# Reshaping a minibinder's interface with a cupin

The starting design was an 84-residue minibinder that rested its first and third helices against the strands and loops of a cupin from Pseudomonadota.

Target sequence: MTGPVINLDELMFDDVEENGRFTSQRAFIGSRIGARDLGYNLTVLPPGKVQCPFHSHSGEEEMFFILEGEGELRFGDERYPLRPNDVVACPTGGAEVAHQILNTGTRDLRYLAVSTLVDVEACIYPDSGKLSVVAGRPGERGLRHLFRAADAVDYYDGEEGCAPDA

Starting binder: SDDDDEDDDAEDQPQTPEEAKEEQAKAIEAARKFVQAVKEGKGLESVIALSRKYRKQAKNKAIRRLYRDMIKYLKKKIAEQKAQ

Predicted complex (target, then binder):
């Protein structure tokens, strides 16, 4: 452990995803510098991309701080332009607080993502009608379910139209 | 029955699209209540009761297994609280 401070320019990306519109890089910060009840990462989106499907959390509250680039927040039934120094609140709830951040610019969109950490979580995905339920503690995998009303499916199944360049 | 750990080998039963949507809505309700009960450390038995009720009604095998696993998790949490 290097202590409680790290500069974002020193981060190495831990999570590189290239799945069509779901294309992003994330560098996890909190665990490296001693966070206990908050998770946080640096997220970078190339132009036209999203990090994840449109979703809401039942347990985790999220905050986003926009560092660089231009984007759009889809939040419930509304859309909000995003620019540097914007701060976004994503409280727990149902479809009315579901959210997704899209890079609408021509350069990388960079933001800090912060969440409360929870032992159990249920996420809903309004565009695809999916439900995800996970539970676990350190050292325990717990339960993990992802399904539509009729069956369990892959995380990205049915999300093809969720990103803006569909 | 009080056999929460019972095998859910029963295959999916036929249901209309409307019944499937209602079943999904119940699963979402129960899952959200499950999260809140664990987060708050209270109401665990109430969510067990709800999950047992919805499990008996559920025609989808994966949804019945969700309820089984949530019940199992909640029973473990209750036991941990009593041991403290």

On the first helix, Ile28, Ala31, Phe34, Val35 and Val38 covered a nonpolar patch that included the target's Val120, Ala122, Ile124, Leu131 and Val133. From the third, Ile63, Leu66 and Asp69 lay along the target strand bearing Leu143, His145 and Phe147.

Each mutant was built from, and compared with, the best design so far, called the incumbent. All structures and outcomes here were computed predictions, untested by experiment.

## The binder loop and the first helix

The first mutant, Asn60 to Gln, outperformed the incumbent in predicted binding. In this binder loop, asparagine had hydrogen-bonded to the backbone of target Ala149, whereas glutamine lay against target Ala150. Its extra methylene may have suited the distance to that target loop. Gln60 was carried forward.

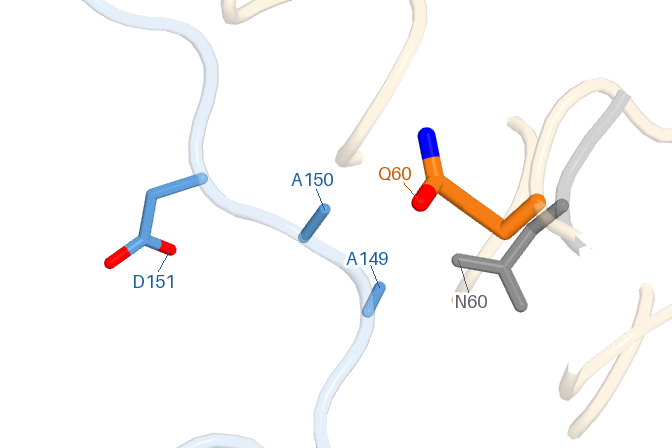
Asn60 to Gln, with the old side chain gray, the new one orange, and target Ala149, Ala150 and Asp151 blue. Each close-up shows one of several predicted models, with close polar atoms joined by dashes; some don't hold up in repeat predictions, and the text doesn't count them.

For the mutant combining Ala20 to Val with Arg65 to Gln, modelled binding deteriorated. Valine turned a glancing approach to target Ala150 into firmer packing, while position 65, on the third helix, only brushed target His145 with either side chain. These contacts did not explain the loss, and neither mutation was kept.

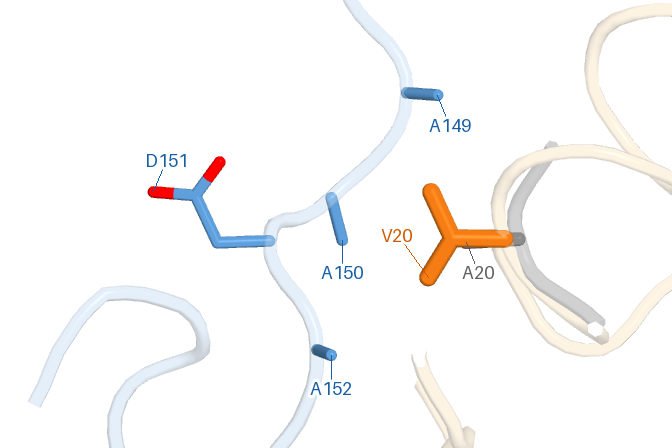
Ala20 to Val beside target Ala149, Ala150, Asp151 and Ala152.

Compared with the incumbent, the binder carrying Gln24 to Asn and Val35 to Tyr showed a large loss of predicted affinity and was discarded. Gln24 had hydrogen-bonded to the backbone of target Gly129, and Val35 had nestled among target Ser58, Val120, Glu121 and Ala122. The mutant could not be placed reliably, so crowding by the bulky tyrosine was only a possible cause.

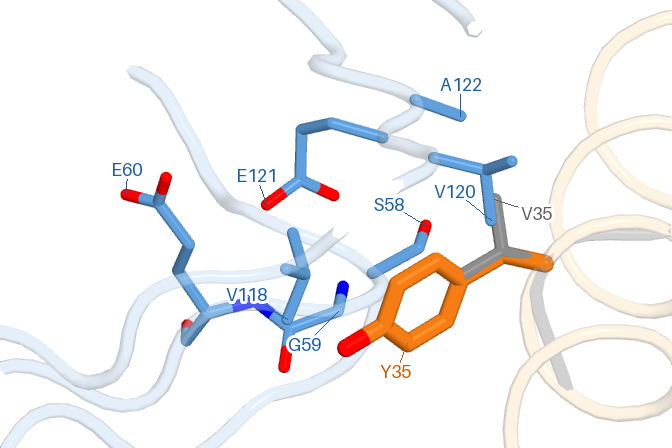
Val35 to Tyr, overlaid on the earlier pose, near target Ser58, Val120, Glu121 and Ala122.

Changing Arg32 to Leu and Phe34 to Val seemed to hurt modelled binding badly. Arg32 had leaned on target Gly93, and Phe34 on target Val120, Val133 and Leu143. Valine was perhaps too short to cover that patch, but no trustworthy bound arrangement emerged to show it. The incumbent stayed.

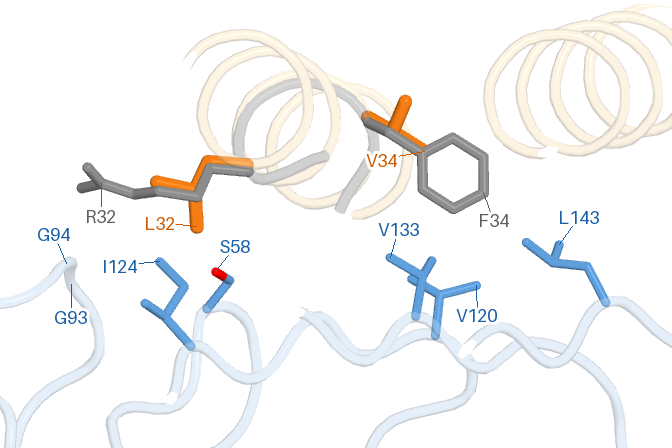
Phe34 to Val and Arg32 to Leu, overlaid on the earlier pose, near target Gly93, Val120, Val133 and Leu143.

The pairing of Gln24 to Phe and Phe34 to Trp far outperformed the incumbent in the predictions. Position 24 gave up its hydrogen bond, but the ring spread across target Gly129, Lys130, Leu131, Phe147, Arg148 and Ala149. Trp34 met the same partners as phenylalanine with a larger ring, while binder Ala31 eased off target Leu131. Burying more nonpolar surface plausibly accounted for the gain, and both mutations were kept.

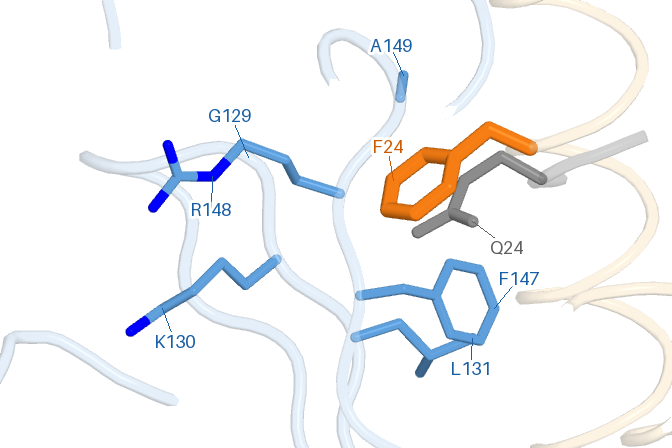
Gln24 to Phe among target Gly129, Lys130, Leu131, Phe147, Arg148 and Ala149.

## Where both helices meet the strands

With Gln13 to Ile and Val35 to Trp, binding was predicted to deteriorate sharply, and both were dropped. Gln13, in a binder loop, had no lasting partner, whereas Val35 had fitted between target Ser58 and the strand carrying Val120. As with tyrosine, the mutant had no dependable pose, suggesting too little room at position 35 for an aromatic ring.

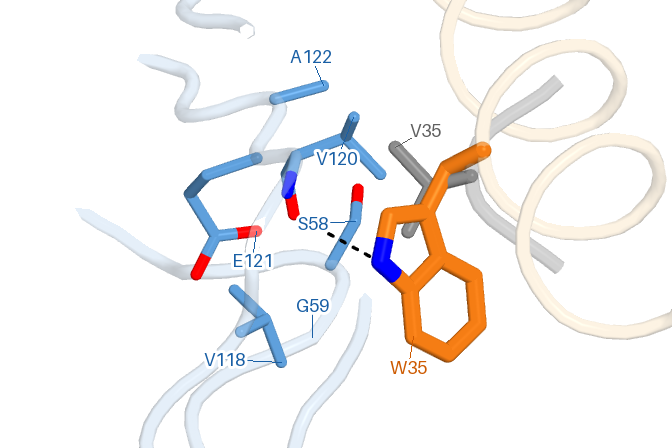
Val35 to Trp near target Ser58, Val120, Glu121 and Ala122.

Relative to the incumbent, the mutant bearing Asp12 to Glu, Ala62 to Glu and Asp69 to Leu lost much of its computed affinity. Leu69 still lay on target Leu143 but could not replace aspartate's hydrogen bond to target His145. Glu62 formed its own bond to that histidine, apparently without compensating, and Glu12 merely grazed target Tyr155. None was retained.

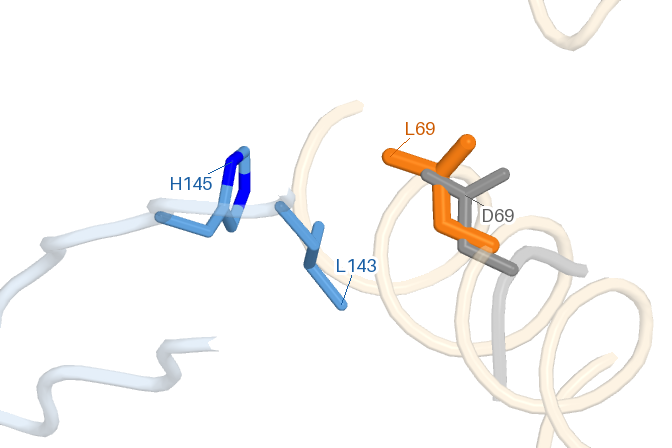
Asp69 to Leu beside target Leu143 and His145.

Together, Asp12 to Glu, Glu23 to Val and Ala31 to Val appeared to hurt predicted binding and were set aside. Positions 12 and 23 had no steady partners before or after. Val31 pressed on target Ala122 and Val133, which alanine had only skimmed, but binder Val35 lost its hold on that same Ala122. The added bulk may have displaced a useful neighbour.

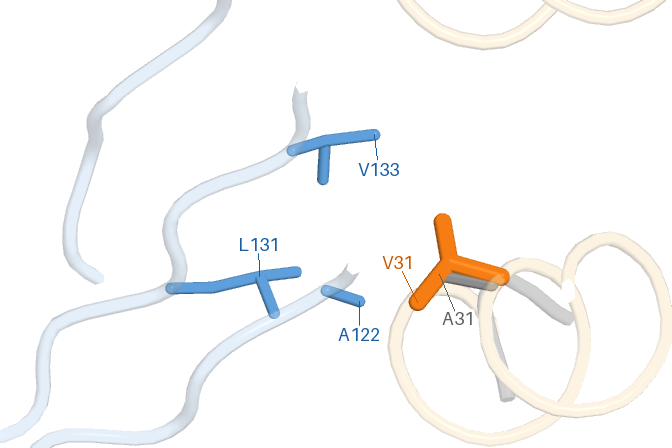
Ala31 to Val facing target Ala122, Leu131 and Val133.

The mutant with Trp34 to Phe and Gln60 to Ser underperformed the incumbent in the calculations and was not kept. Phenylalanine retained target Val120 and Val133 but lost Leu143, and serine gave up a faint contact with target Asp151. Reduced reach at either position could have been responsible.

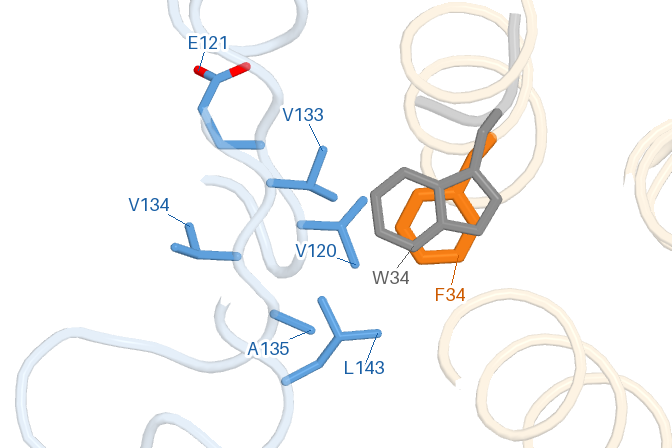
Trp34 to Phe near target Val120, Val133 and Leu143.

For the variant with Phe24 to Tyr and Leu66 to Phe, expected binding deteriorated greatly. Tyrosine hydrogen-bonded to the backbone of target Gly129 and Lys130 but left Phe147, Arg148 and Ala149. Phe66 and binder Ala31 picked up target Leu131, while binder Lys39 lost its bond to target Gly59. The new contacts seemingly could not repay those surrendered, and the incumbent stood.

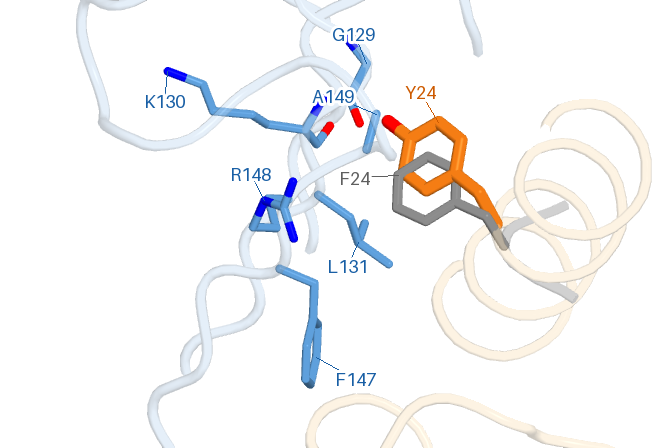
Phe24 to Tyr among target Gly129, Lys130, Leu131 and Phe147.

Against the incumbent, the binder carrying Arg32 to His and Asp69 to Ser showed a steep drop in predicted affinity and was rejected. Histidine gained a hydrogen bond to target Ser58, and on target Leu131 the binder's Ala31 took over from its Ile28. Serine, like leucine earlier, kept target Leu143 but lost the bond to His145. That pointed to a role for aspartate, although it was never changed alone.

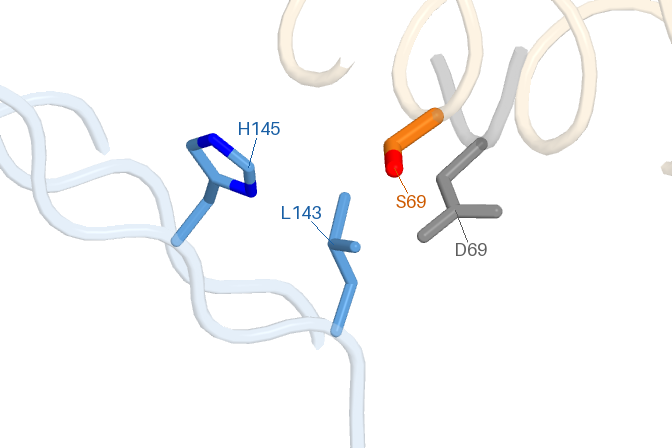
Asp69 to Ser beside target Leu143 and His145.

Changing Phe24 to Asn and Ile63 to Met seemed to do severe harm in the models, so neither was adopted. Methionine rested on target Phe147 as isoleucine had, but of the ring's broad footprint, asparagine preserved only target Ala149. A small polar side chain probably left that surface poorly covered.

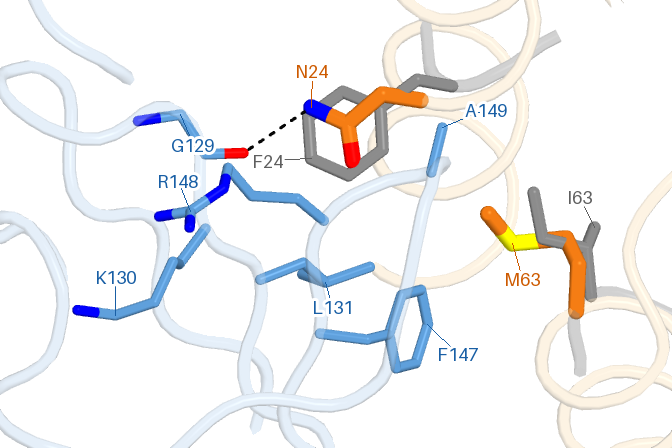
Phe24 to Asn and Ile63 to Met near target Leu131, Phe147 and Ala149.

## The target's flanking loops and nonpolar patch

The combination of Arg32 to Phe, Trp34 to Phe and Gln60 to Ser underperformed the incumbent in predicted binding. Phe32 settled against target Ser58, Gly93, Ala122 and Ile124, replacing arginine's marginal contacts. However, the other two mutations again lost touch with target Leu143 and Asp151. The extra packing apparently did not offset this, and the set was abandoned.

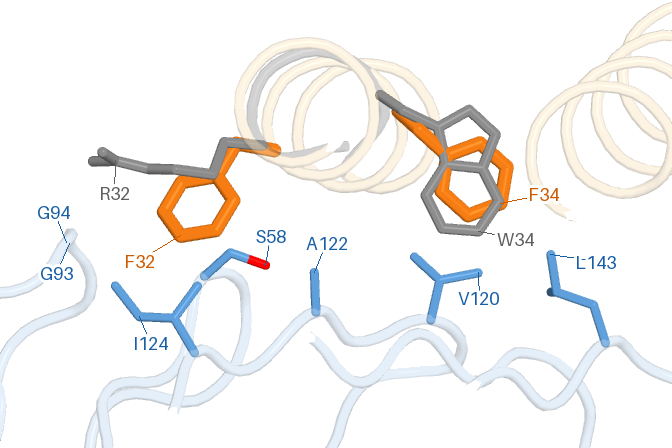
Trp34 to Phe and Arg32 to Phe near target Ser58, Gly93, Val120, Ile124 and Leu143.

With Gln15 to Glu, Arg32 to Met and Arg65 to Val, binding was predicted to improve. Flexible, uncharged methionine lay against target Gly93, which arginine had only brushed. Glu15 stayed at the fringe near target Ala152, as did Val65 near target His145. Elsewhere, binder Pro14 and Ala20 closed onto target Ala150 and binder Pro17 onto target Val153, while binder Gln36 lost its bond to target Ser58. No single mutation could be credited, and all three were carried forward.

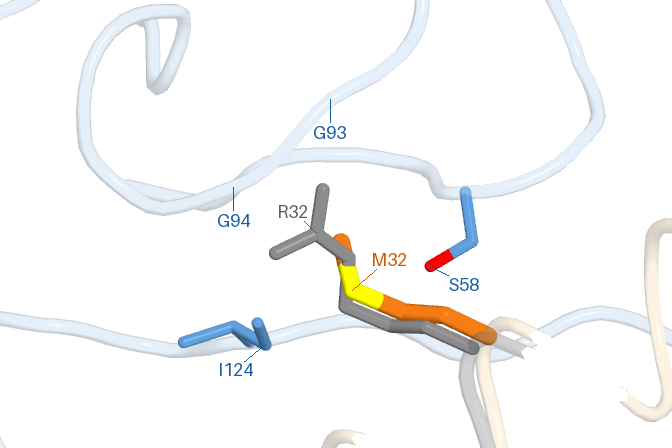
Arg32 to Met beside target Ser58, Gly93, Gly94 and Ile124.

Compared with this new incumbent, the mutant carrying Asp4 to Ser, Ala10 to Glu and Trp34 to Phe showed a large loss of computed affinity and was discarded. Loop positions 4 and 10 never engaged the target steadily, while the ring at 34 shifted from target Val133 to Val120. Binder Met32, Met70 and Tyr73 found new partners, but binder Pro14, Ile28 and Met32 lost target Ala150, Ile124 and Gly93, respectively. The smaller ring may have altered how the helices sat.

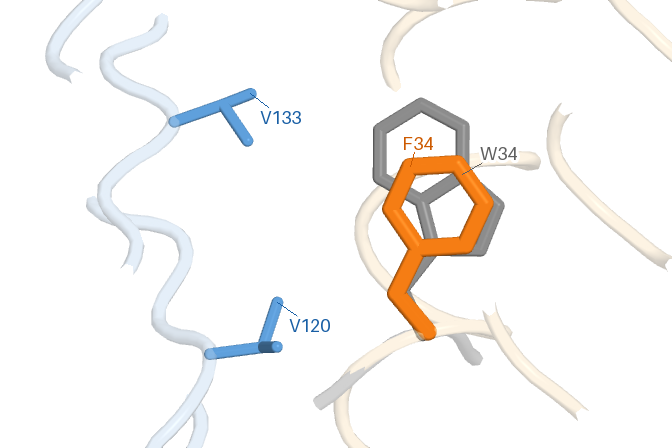
Trp34 to Phe beside target Val120 and Val133.

## The interface as a whole

The best design combined Gln15 to Glu, Gln24 to Phe, Arg32 to Met, Phe34 to Trp, Asn60 to Gln and Arg65 to Val. It was predicted to bind far better than the start, with a confidently modelled interface.

Final binder: SDDDDEDDDAEDQPETPEEAKEEFAKAIEAAMKWVQAVKEGKGLESVIALSRKYRKQAKQKAIRVLYRDMIKYLKKKIAEQKAQ

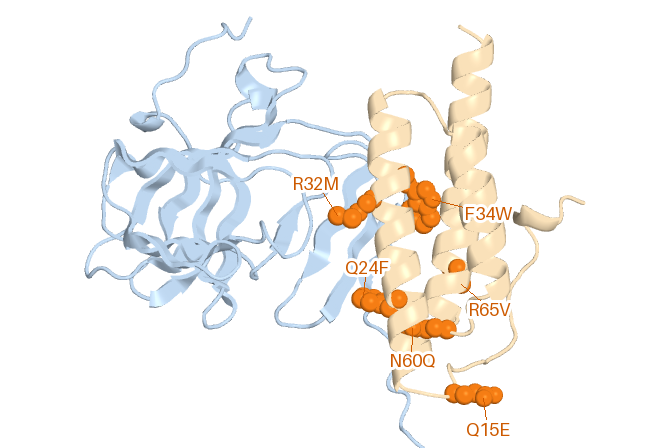
The final complex, with the target pale blue, the binder pale orange and side chains differing from the start as orange spheres.

The predictions favored two aromatic anchors on the first helix: phenylalanine at 24, spanning target Leu131 and Phe147, and tryptophan at 34, over target Val133. Around them they favored compact residues, alanine at 31 and valine at 35, with methionine at 32 toward the flanking loops. On the third helix, the preferred designs kept nonpolar Ile63 and Leu66 against target Phe147, and Asp69 hydrogen-bonded to target His145. In the final model, binder Gln60 also bonded to the backbone of target Arg148 and Ala150.

Since most mutations came in groups, the warnings were inferences: avoid extra bulk at binder positions 31 and 35, polar groups at 24, smaller side chains at 34, and the loss of aspartate at 69.